The target was a DNA-binding transcriptional regulator of the MarR family, from Actinomycetes; the sequence used may represent a single domain.

Target sequence: MNFNRFDSAGFVINWCARVFERRMAEALRPLGLAPAYLPPLLTLAATGGATQGELAKAVAIQQPTMALTLRRMERDGLVMRVPDKADQRRAIVRLTPKAEELVPRVEGLARSINEAAFEGLPDDAPAQLIDLLHRAAHNLERPEKG

The starting design, a 67-residue minibinder: SELKEIAERLAKAKTIEARERYANLFFSKLGDPDENLAELIVDAIESPDEEFAAAVREMMKRLGLDD

The two are predicted to dock like this:
Amino acid sequence: MNFNRFDSAGFVINWCARVFERRMAEALRPLGLAPAYLPPLLTLAATGGATQGELAKAVAIQQPTMALTLRRMERDGLVMRVPDKADQRRAIVRLTPKAEELVPRVEGLARSINEAAFEGLPDDAPAQLIDLLHRAAHNLERPEKG
Amino acid sequence: SELKEIAERLAKAKTIEARERYANLFFSKLGDPDENLAELIVDAIESPDEEFAAAVREMMKRLGLDD
Repeated sequence: MNFNRFDSAGFVINWCARVFERRMAEALRPLGLAPAYLPPLLTLAATGGATQGELAKAVAIQQPTMALTLRRMERDGLVMRVPDKADQRRAIVRLTPKAEELVPRVEGLARSINEAAFEGLPDDAPAQLIDLLHRAAHNLERPEKG
Repeated sequence: SELKEIAERLAKAKTIEARERYANLFFSKLGDPDENLAELIVDAIESPDEEFAAAVREMMKRLGLDD
């Protein structure tokens, strides 16, 4: 009796994520952007600025990875750090003008990939999928029963 | 302790990828960490093994978890 991994939600979710990431990486290559830059890039575009800790929390990644990503983005001229006048022990990360100019192009690429992924599906399919994925992720973030 | 065991593996990690992975694991167990601790580790992430291990020991000292 064979386990069909295409009947596993976990397997299909991970497979879909890899396909989305591959398509986005291909689209970003002409812009010189790594896929890992997108969550902080788009978050900073939406907020206007944030600390490293706020970014890590907002995009659900650990601070070491966020710190490393932000250093790479800084080397690439995409972010800058401004001292937080209210708390000199931390810095506010902001997009550079170079990165600000890229945001609409990145948003357009992301929109195009999402449109292609749901082509031919009901208009409410993306919202339904997002809701189900949020609920599934929430269930898994709770502590397991002992 | 589990944090000390993870820190030992982190200190011995030799590639950037392994250092990032063990650092993320350590921070996932730490809770709500000070972002300066992450910077301490990332500042050394490309350093020679001994220098990186020293950064891990400094992190543990700041956390009060050193021996």

The site centred on the target helix bearing Pro64, Thr65, Ala67, Leu68 and Arg71, flanked by strands and a loop carrying Arg81, Arg89 and Arg90. The binder met it mainly through helices 2 and 3. None of these binders was made or assayed, so every structure and binding effect is a prediction. Each mutant was built on the best design so far, the incumbent, and compared with it. Throughout, substituted residues are the binder's, and the partners they touched are the target's.

## Mutant 1: positions 20 and 27

Helix 2 took two substitutions, Glu20 to Arg and Phe27 to Asp. Glu20 had hydrogen-bonded to Thr65 and leaned on Leu68, while Phe27 covered Pro64. Predicted binding was far weaker, with no reliable placement of the binder. A carboxylate probably made a poor cover for proline, though the charge reversal could also have been responsible.

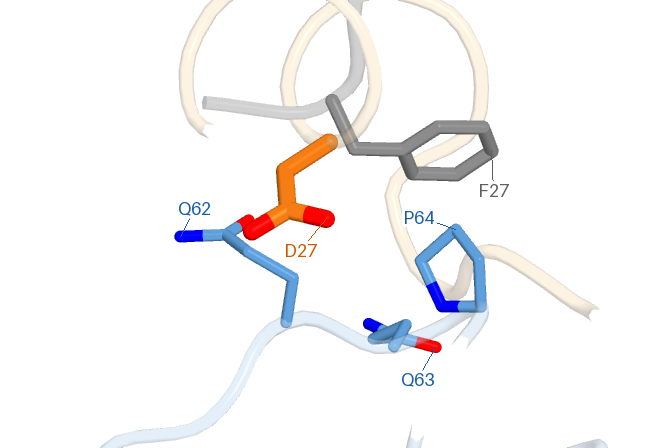
Phe27 to Asp near target Gln62, Gln63 and Pro64, overlaid on the earlier pose, with the old side chain gray, the new orange and target residues blue. Only one of the repeated predictions is pictured each time, with dashes for its possible hydrogen bonds; the discussion ignores those that don't recur across predictions.

## Mutant 2: positions 35, 38 and 43

In helix 3, Glu35 to Asp came with Ala38 to Ile and Asp43 to Leu. Glu35 had hydrogen-bonded to the Gly53 backbone, Ala38 lay against Gln63 and Pro64, and Asp43 formed a salt bridge with Arg71. This mutant was predicted to bind more tightly and became the incumbent.

Asp35 now rested against Arg89 and Arg90 and hydrogen-bonded to the backbones of Arg89 and Ala91; Ile38 touched Gln63, and Leu43 lay along Arg71. Elsewhere, binder Asp32 gained a salt bridge to Arg89, while binder Ser28 and Pro33 lost their bonds to Gln62 and Gln63. Engaging the arginine-bearing loop plausibly helped, but no single substitution could be credited.

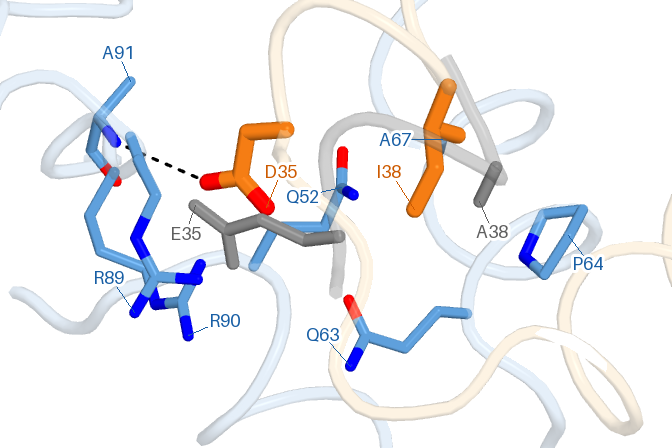
Glu35 to Asp and Ala38 to Ile, with target Gln63, Pro64, Arg89, Arg90 and Ala91.

## Mutant 3: position 23

Ala23 to Leu enlarged a helix 2 side chain that touched Pro64. Predicted binding was essentially unchanged, and the incumbent kept its alanine. Leucine still reached only Pro64, and binder Glu20 lost its packing against Thr65, so the added bulk apparently bought nothing.

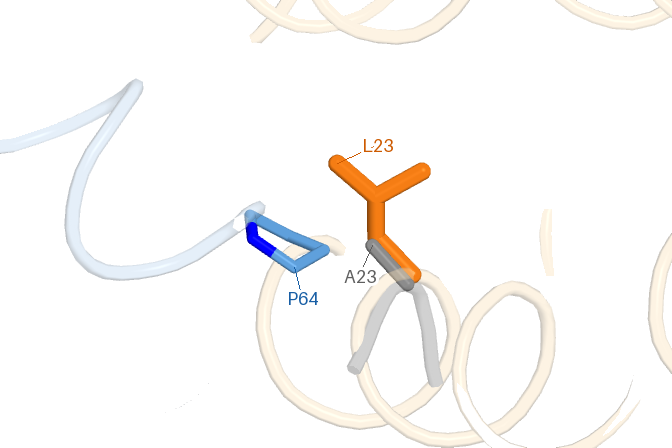
Ala23 to Leu beside target Pro64.

## Mutant 4: position 39

Glu39 to Trp replaced a helix 3 carboxylate that formed salt bridges with Arg71 and Arg81. The prediction was for tighter binding, and the substitution was carried forward. The indole packed against both arginines and Ala67. Arginine offers a flat guanidinium and an aliphatic stem as well as charge, and covering such surfaces probably repaid the lost ion pairs.

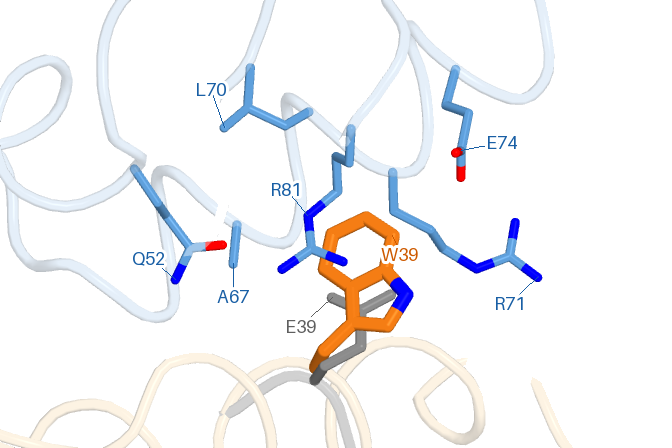
Glu39 to Trp among target Gln52, Ala67, Leu70, Arg71 and Arg81.

## Mutant 5: positions 16 and 23

Ile16 to Pro and Ala23 to Phe both fell in helix 2, where Ile16 had grazed Leu68 and Arg72 and Ala23 met Pro64. The pair was predicted to bind far more weakly and gave no dependable complex. Proline may have distorted the helix, or phenylalanine exceeded the room that had accommodated leucine.

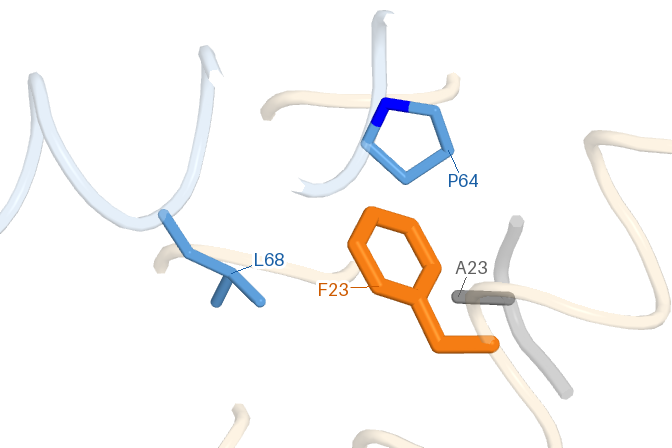
Ala23 to Phe, with target Pro64 and Leu68.

## Mutant 6: positions 24 and 35

Asn24 to Asp accompanied Asp35 to Glu. From helix 2, Asn24 had touched Gln62 and Pro64 and hydrogen-bonded to both the side chain and backbone of Thr65; Asp35 contacted Gln52 and the stretch from Arg89 to Ala91. Modelled binding weakened greatly, leaving the interface unresolved. Since the starting design had docked with Glu35, suspicion fell more on losing the hydrogen-bond donor of Asn24.

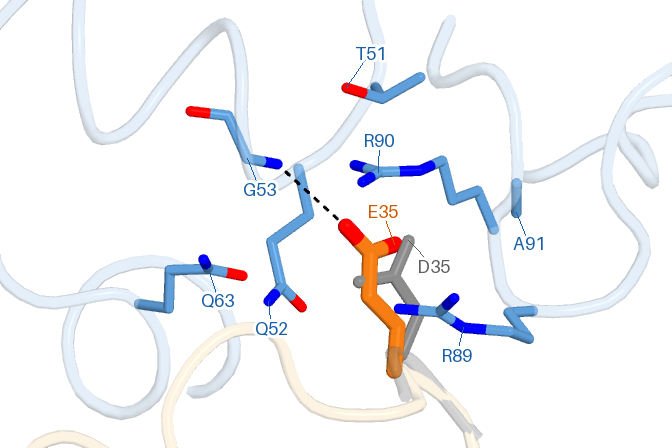
Asp35 to Glu near target Gln52, Gly53, Arg89, Arg90 and Ala91.

## Mutant 7: positions 20, 32 and 46

Three acids changed: Glu20 to Arg, Asp32 to Leu and Glu46 to Asp. Glu20 had bonded to Thr65; in the binder's loops, Asp32 paired with Arg89 and Arg90, and Glu46 with Arg72 and Arg75. Much weaker binding was predicted, without a credible arrangement. Removing negative charge and adding an arginine likely suited this basic surface badly.

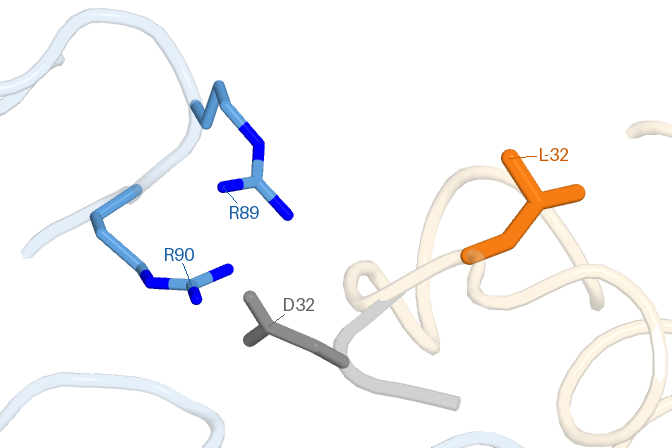
Asp32 to Leu beside target Arg89 and Arg90, on the earlier pose.

## Mutant 8: positions 35 and 39

Asp35 to Tyr altered the contact with Arg89 through Ala91, and Trp39 to Glu removed the ring lying on Ala67, Arg71 and Arg81. The mutant was predicted to bind far more weakly, and its position was uncertain. Glu39 had allowed docking before, so the reversion alone seemed insufficient; tyrosine probably crowded the target loop.

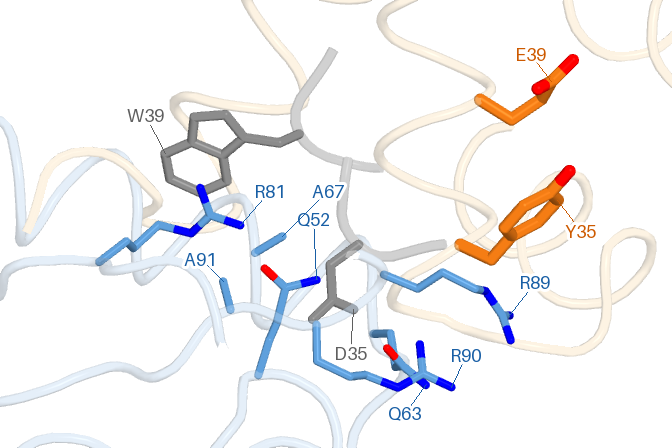
Asp35 to Tyr and Trp39 to Glu on the earlier pose, with target Ala67, Arg81 and Arg89 to Ala91.

## Mutant 9: position 36

Asn36, early in helix 3, had hydrogen-bonded to the Gln88 backbone. Asn36 to Trp alone made predicted binding much weaker, and no clear binding mode remained. A large indole presumably could not fit where a small amide had approached the target's main chain.

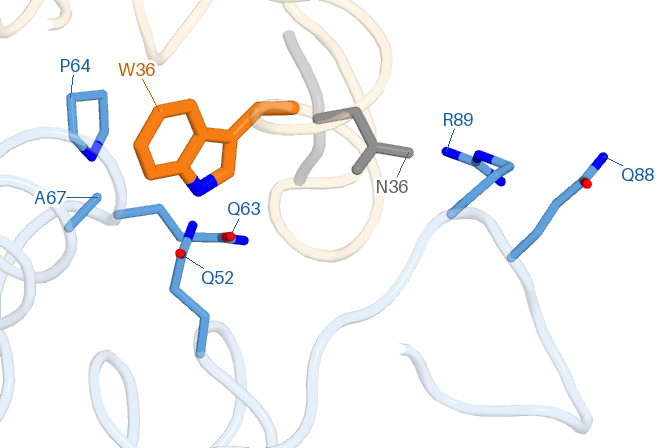
Asn36 to Trp near target Gln88 and Arg89, superposed on the earlier pose.

## Mutant 10: positions 24, 35 and 46

Asn24 to Lys, Asp35 to Ala and Glu46 to Lys changed, respectively, the partners of Thr65, the Arg89 loop, and Arg72 and Arg75. Computed binding was far weaker, with no trustworthy geometry. Two added lysines and a lost acid probably set the binder against the target's positive charge, besides costing hydrogen bonds.

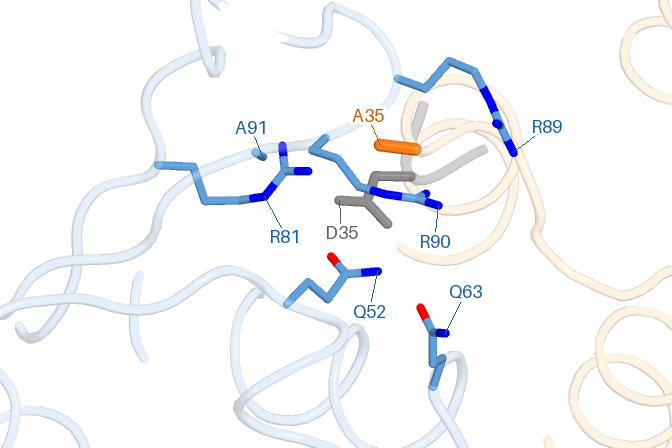
Asp35 to Ala on the earlier pose, with target Gln52, Arg89, Arg90 and Ala91.

## Mutant 11: position 46

Glu46 to Trp exchanged the loop acid that bridged Arg72 and Arg75 for an aromatic ring. This mutant was predicted to bind much more weakly and could not be placed reliably. The exchange that had helped at position 39 thus did not transfer, perhaps because charge mattered more here or the ring found nowhere to settle.

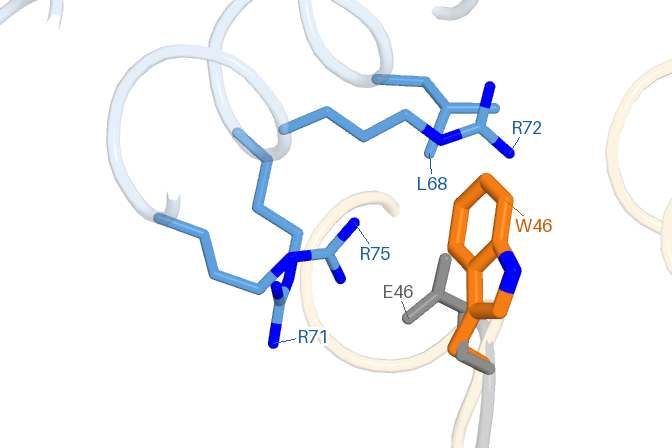
Glu46 to Trp on the earlier pose, beside target Leu68, Arg71, Arg72 and Arg75.

## Mutant 12: position 45

Ile45 to Leu moved a methyl branch at the end of helix 3, where isoleucine had rested on Leu68. Predicted binding fell sharply, and the complex became ill-defined. Side-chain shape may have mattered, but that modest contact did not explain so large an effect.

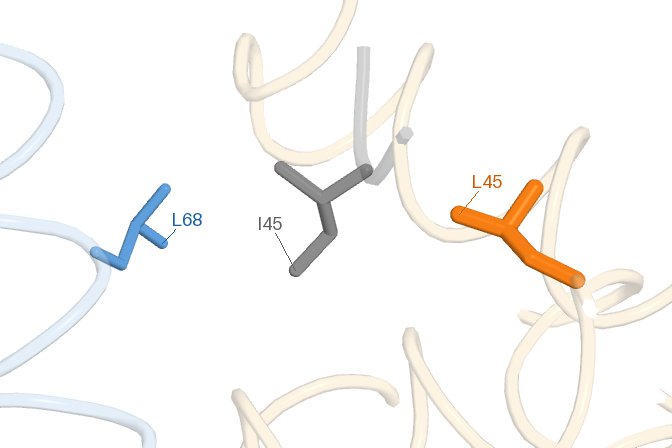
Ile45 to Leu against target Leu68, in the earlier pose.

## Mutant 13: positions 20 and 42

Glu20 to Ser shortened a partner of Thr65, while Val42 to Gln changed a helix 3 residue nestled among Ala67, Leu68 and Arg71. Together they were predicted to bind far more weakly, with no settled orientation. Burying an amide on that largely nonpolar patch was a likely cost, and serine may have fallen short of Thr65.

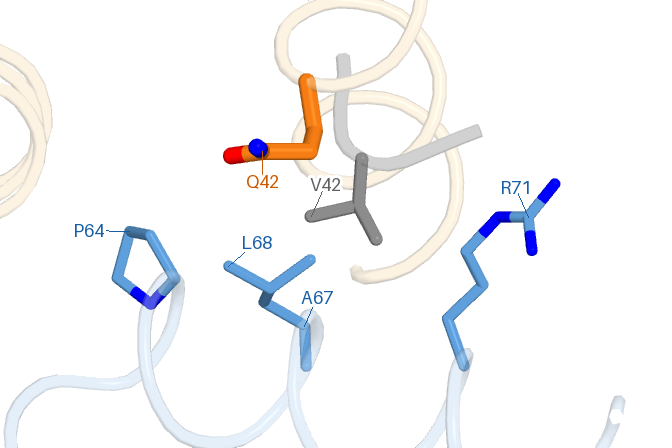
Val42 to Gln on the earlier pose, among target Pro64, Ala67, Leu68 and Arg71.

## Mutant 14: positions 24 and 36

Asn24 to Thr and Asn36 to Gln replaced the residues bonded to Thr65 and the Gln88 backbone. The model indicated much weaker binding and offered no convincing interface. Both replacements were polar, suggesting that at one or both positions the exact reach of asparagine counted.

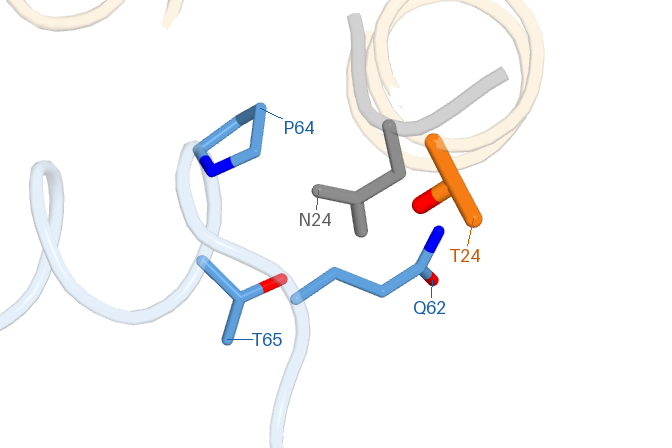
Asn24 to Thr with target Gln62, Pro64 and Thr65, overlaid on the earlier pose.

## Mutant 15: positions 28, 33 and 35

The substitutions were Ser28 to Gln, Pro33 to Arg and Asp35 to Leu. Ser28 had brushed Gln62, the loop backbone at Pro33 bonded to Arg90, and Asp35 sat against Arg89 through Ala91. Binding was predicted to be far weaker, with the docking undetermined. Adding a cation and deleting an acid beside two target arginines was a plausible cause, as was loosening the binder's loop.

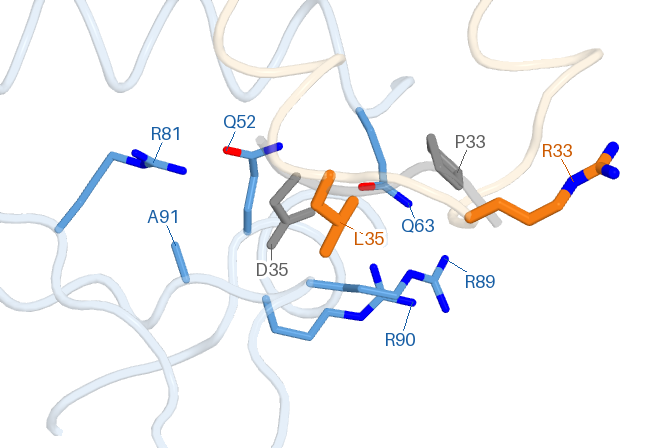
Asp35 to Leu and Pro33 to Arg on the earlier pose, near target Gln63, Arg89 and Arg90.

## Mutant 16: positions 35, 42 and 45

Asp35 to Glu, Val42 to Ile and Ile45 to Val each added or removed one carbon in helix 3. The original residues had met the Arg89 loop, the patch around Ala67, and Leu68, respectively. This combination was predicted to bind much more weakly and yielded no reliable structure. That hinted at a close steric fit without showing which position was responsible.

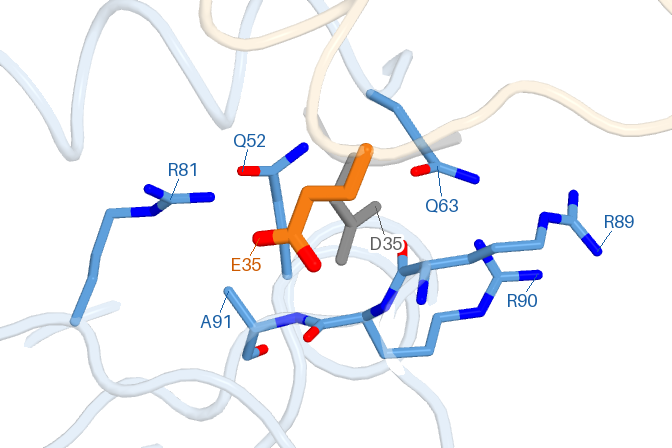
Asp35 to Glu in the earlier pose, with target Gln52, Arg81 and Arg89 to Ala91.

## Mutant 17: positions 38 and 42

Ile38 to Phe and Val42 to Leu enlarged neighbours on helix 3, the first having touched Gln63 and Pro64, the second Ala67, Leu68 and Arg71. Far weaker binding was computed, and the contacts could not be assigned. The extra volume may have held the binder away from the target helix.

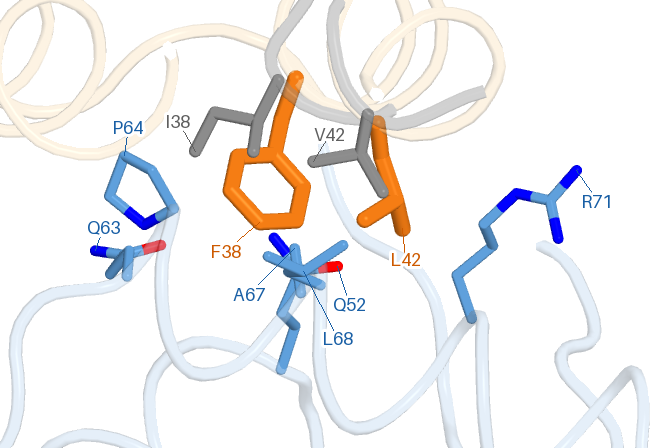
Ile38 to Phe and Val42 to Leu on the earlier pose, facing target Gln63, Pro64, Ala67, Leu68 and Arg71.

## Mutant 18: positions 43 and 57

Leu43 to Asp restored the starting residue where leucine had lain along Arg71, and Arg57 to Lys changed a helix 4 position with no persistent target contact. The mutant was predicted to bind more tightly, and both substitutions entered the incumbent.

Asp43 formed salt bridges with Arg71 and Arg81, and its backbone hydrogen-bonded to Arg71. Binder Asp32 released Arg89 and Arg90, but binder Asp34 and Asn36 engaged Arg89, and binder Asp35 gained a hydrogen bond to Gln52. Lys57 made no lasting contact either, so Asp43 was the likelier contributor, although it was not tested alone.

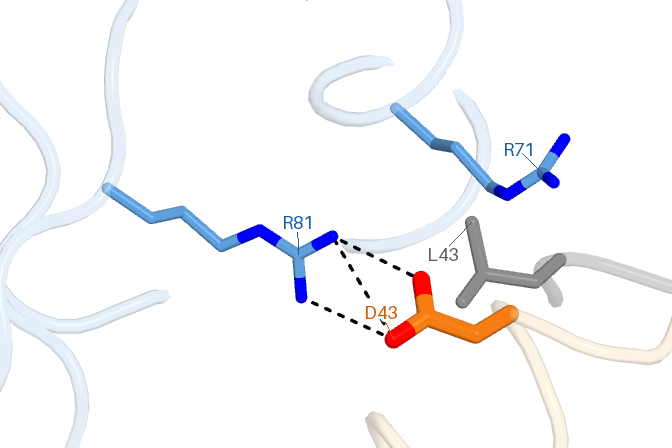
Leu43 to Asp with target Arg71 and Arg81.

## Mutant 19: positions 24, 36 and 39

Asn24 to Asp, Asn36 to Glu and Trp39 to Glu introduced three acids. Asn24 had bonded to Gln62 and Thr65, Asn36 to the Arg89 backbone, and Trp39 by now lay against Gln52, Ala67, Leu70 and Arg81. Predicted binding was much weaker, with no secure placement. Even on a basic target, extra charge apparently could not replace specific hydrogen bonds and packing.

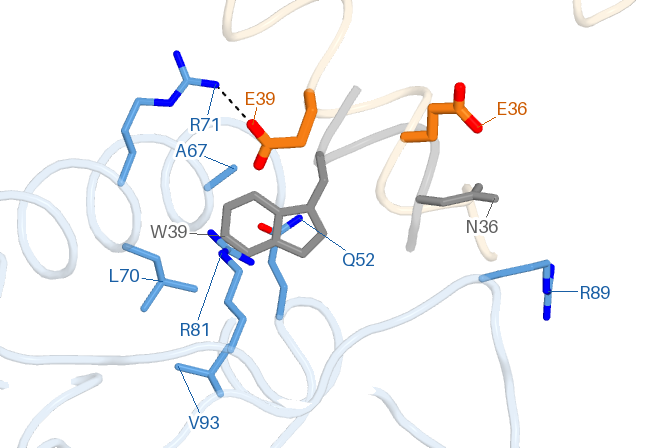
Trp39 to Glu and Asn36 to Glu, with target Gln52, Ala67, Leu70, Arg81 and Arg89.

## What the predictions favored

The best design was mutant 18, predicted to bind far more tightly than the start. It retained Glu35 to Asp, Ala38 to Ile, Glu39 to Trp and Arg57 to Lys.

Final sequence: SELKEIAERLAKAKTIEARERYANLFFSKLGDPDDNLIWLIVDAIESPDEEFAAAVKEMMKRLGLDD

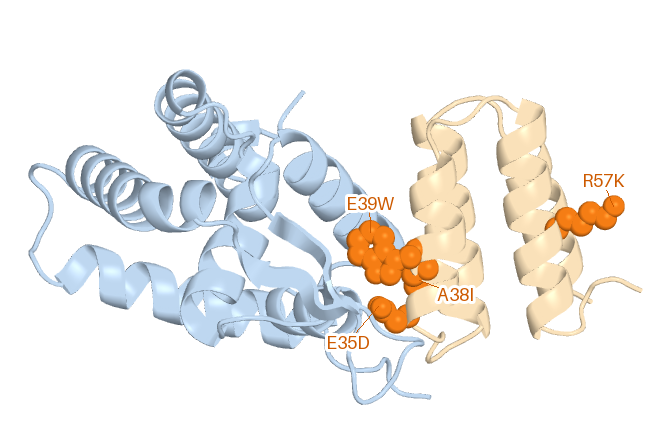
The final complex, with the target pale blue, the binder pale orange and side chains differing from the start as orange spheres.

The predictions favored a closely fitted nonpolar centre: binder Ala23, Phe27, Ile38, Val42 and Ile45 over target Pro64, Ala67 and Leu68, with binder Trp39, the only gain isolated by a single substitution, reaching Leu70 and Arg81. Around it they favored short polar side chains, with binder Asn24 at target Thr65 and binder Asp35 and Asn36 at the Arg89 loop. Binder acids completed the rim, Glu20 at Thr65, Asp34 at Arg89, Asp43 at Arg71 and Arg81, and Glu46 at Arg75.

The clearest things to avoid were tryptophan at 36 or 46 and leucine at 45, each strongly disfavored alone. On the less direct evidence of combined substitutions, the predictions also argued against new positive charge at the interface, proline in helix 2, polar groups on the nonpolar centre, more bulk at 38 and 42, and replacing Asn24 or Asp35.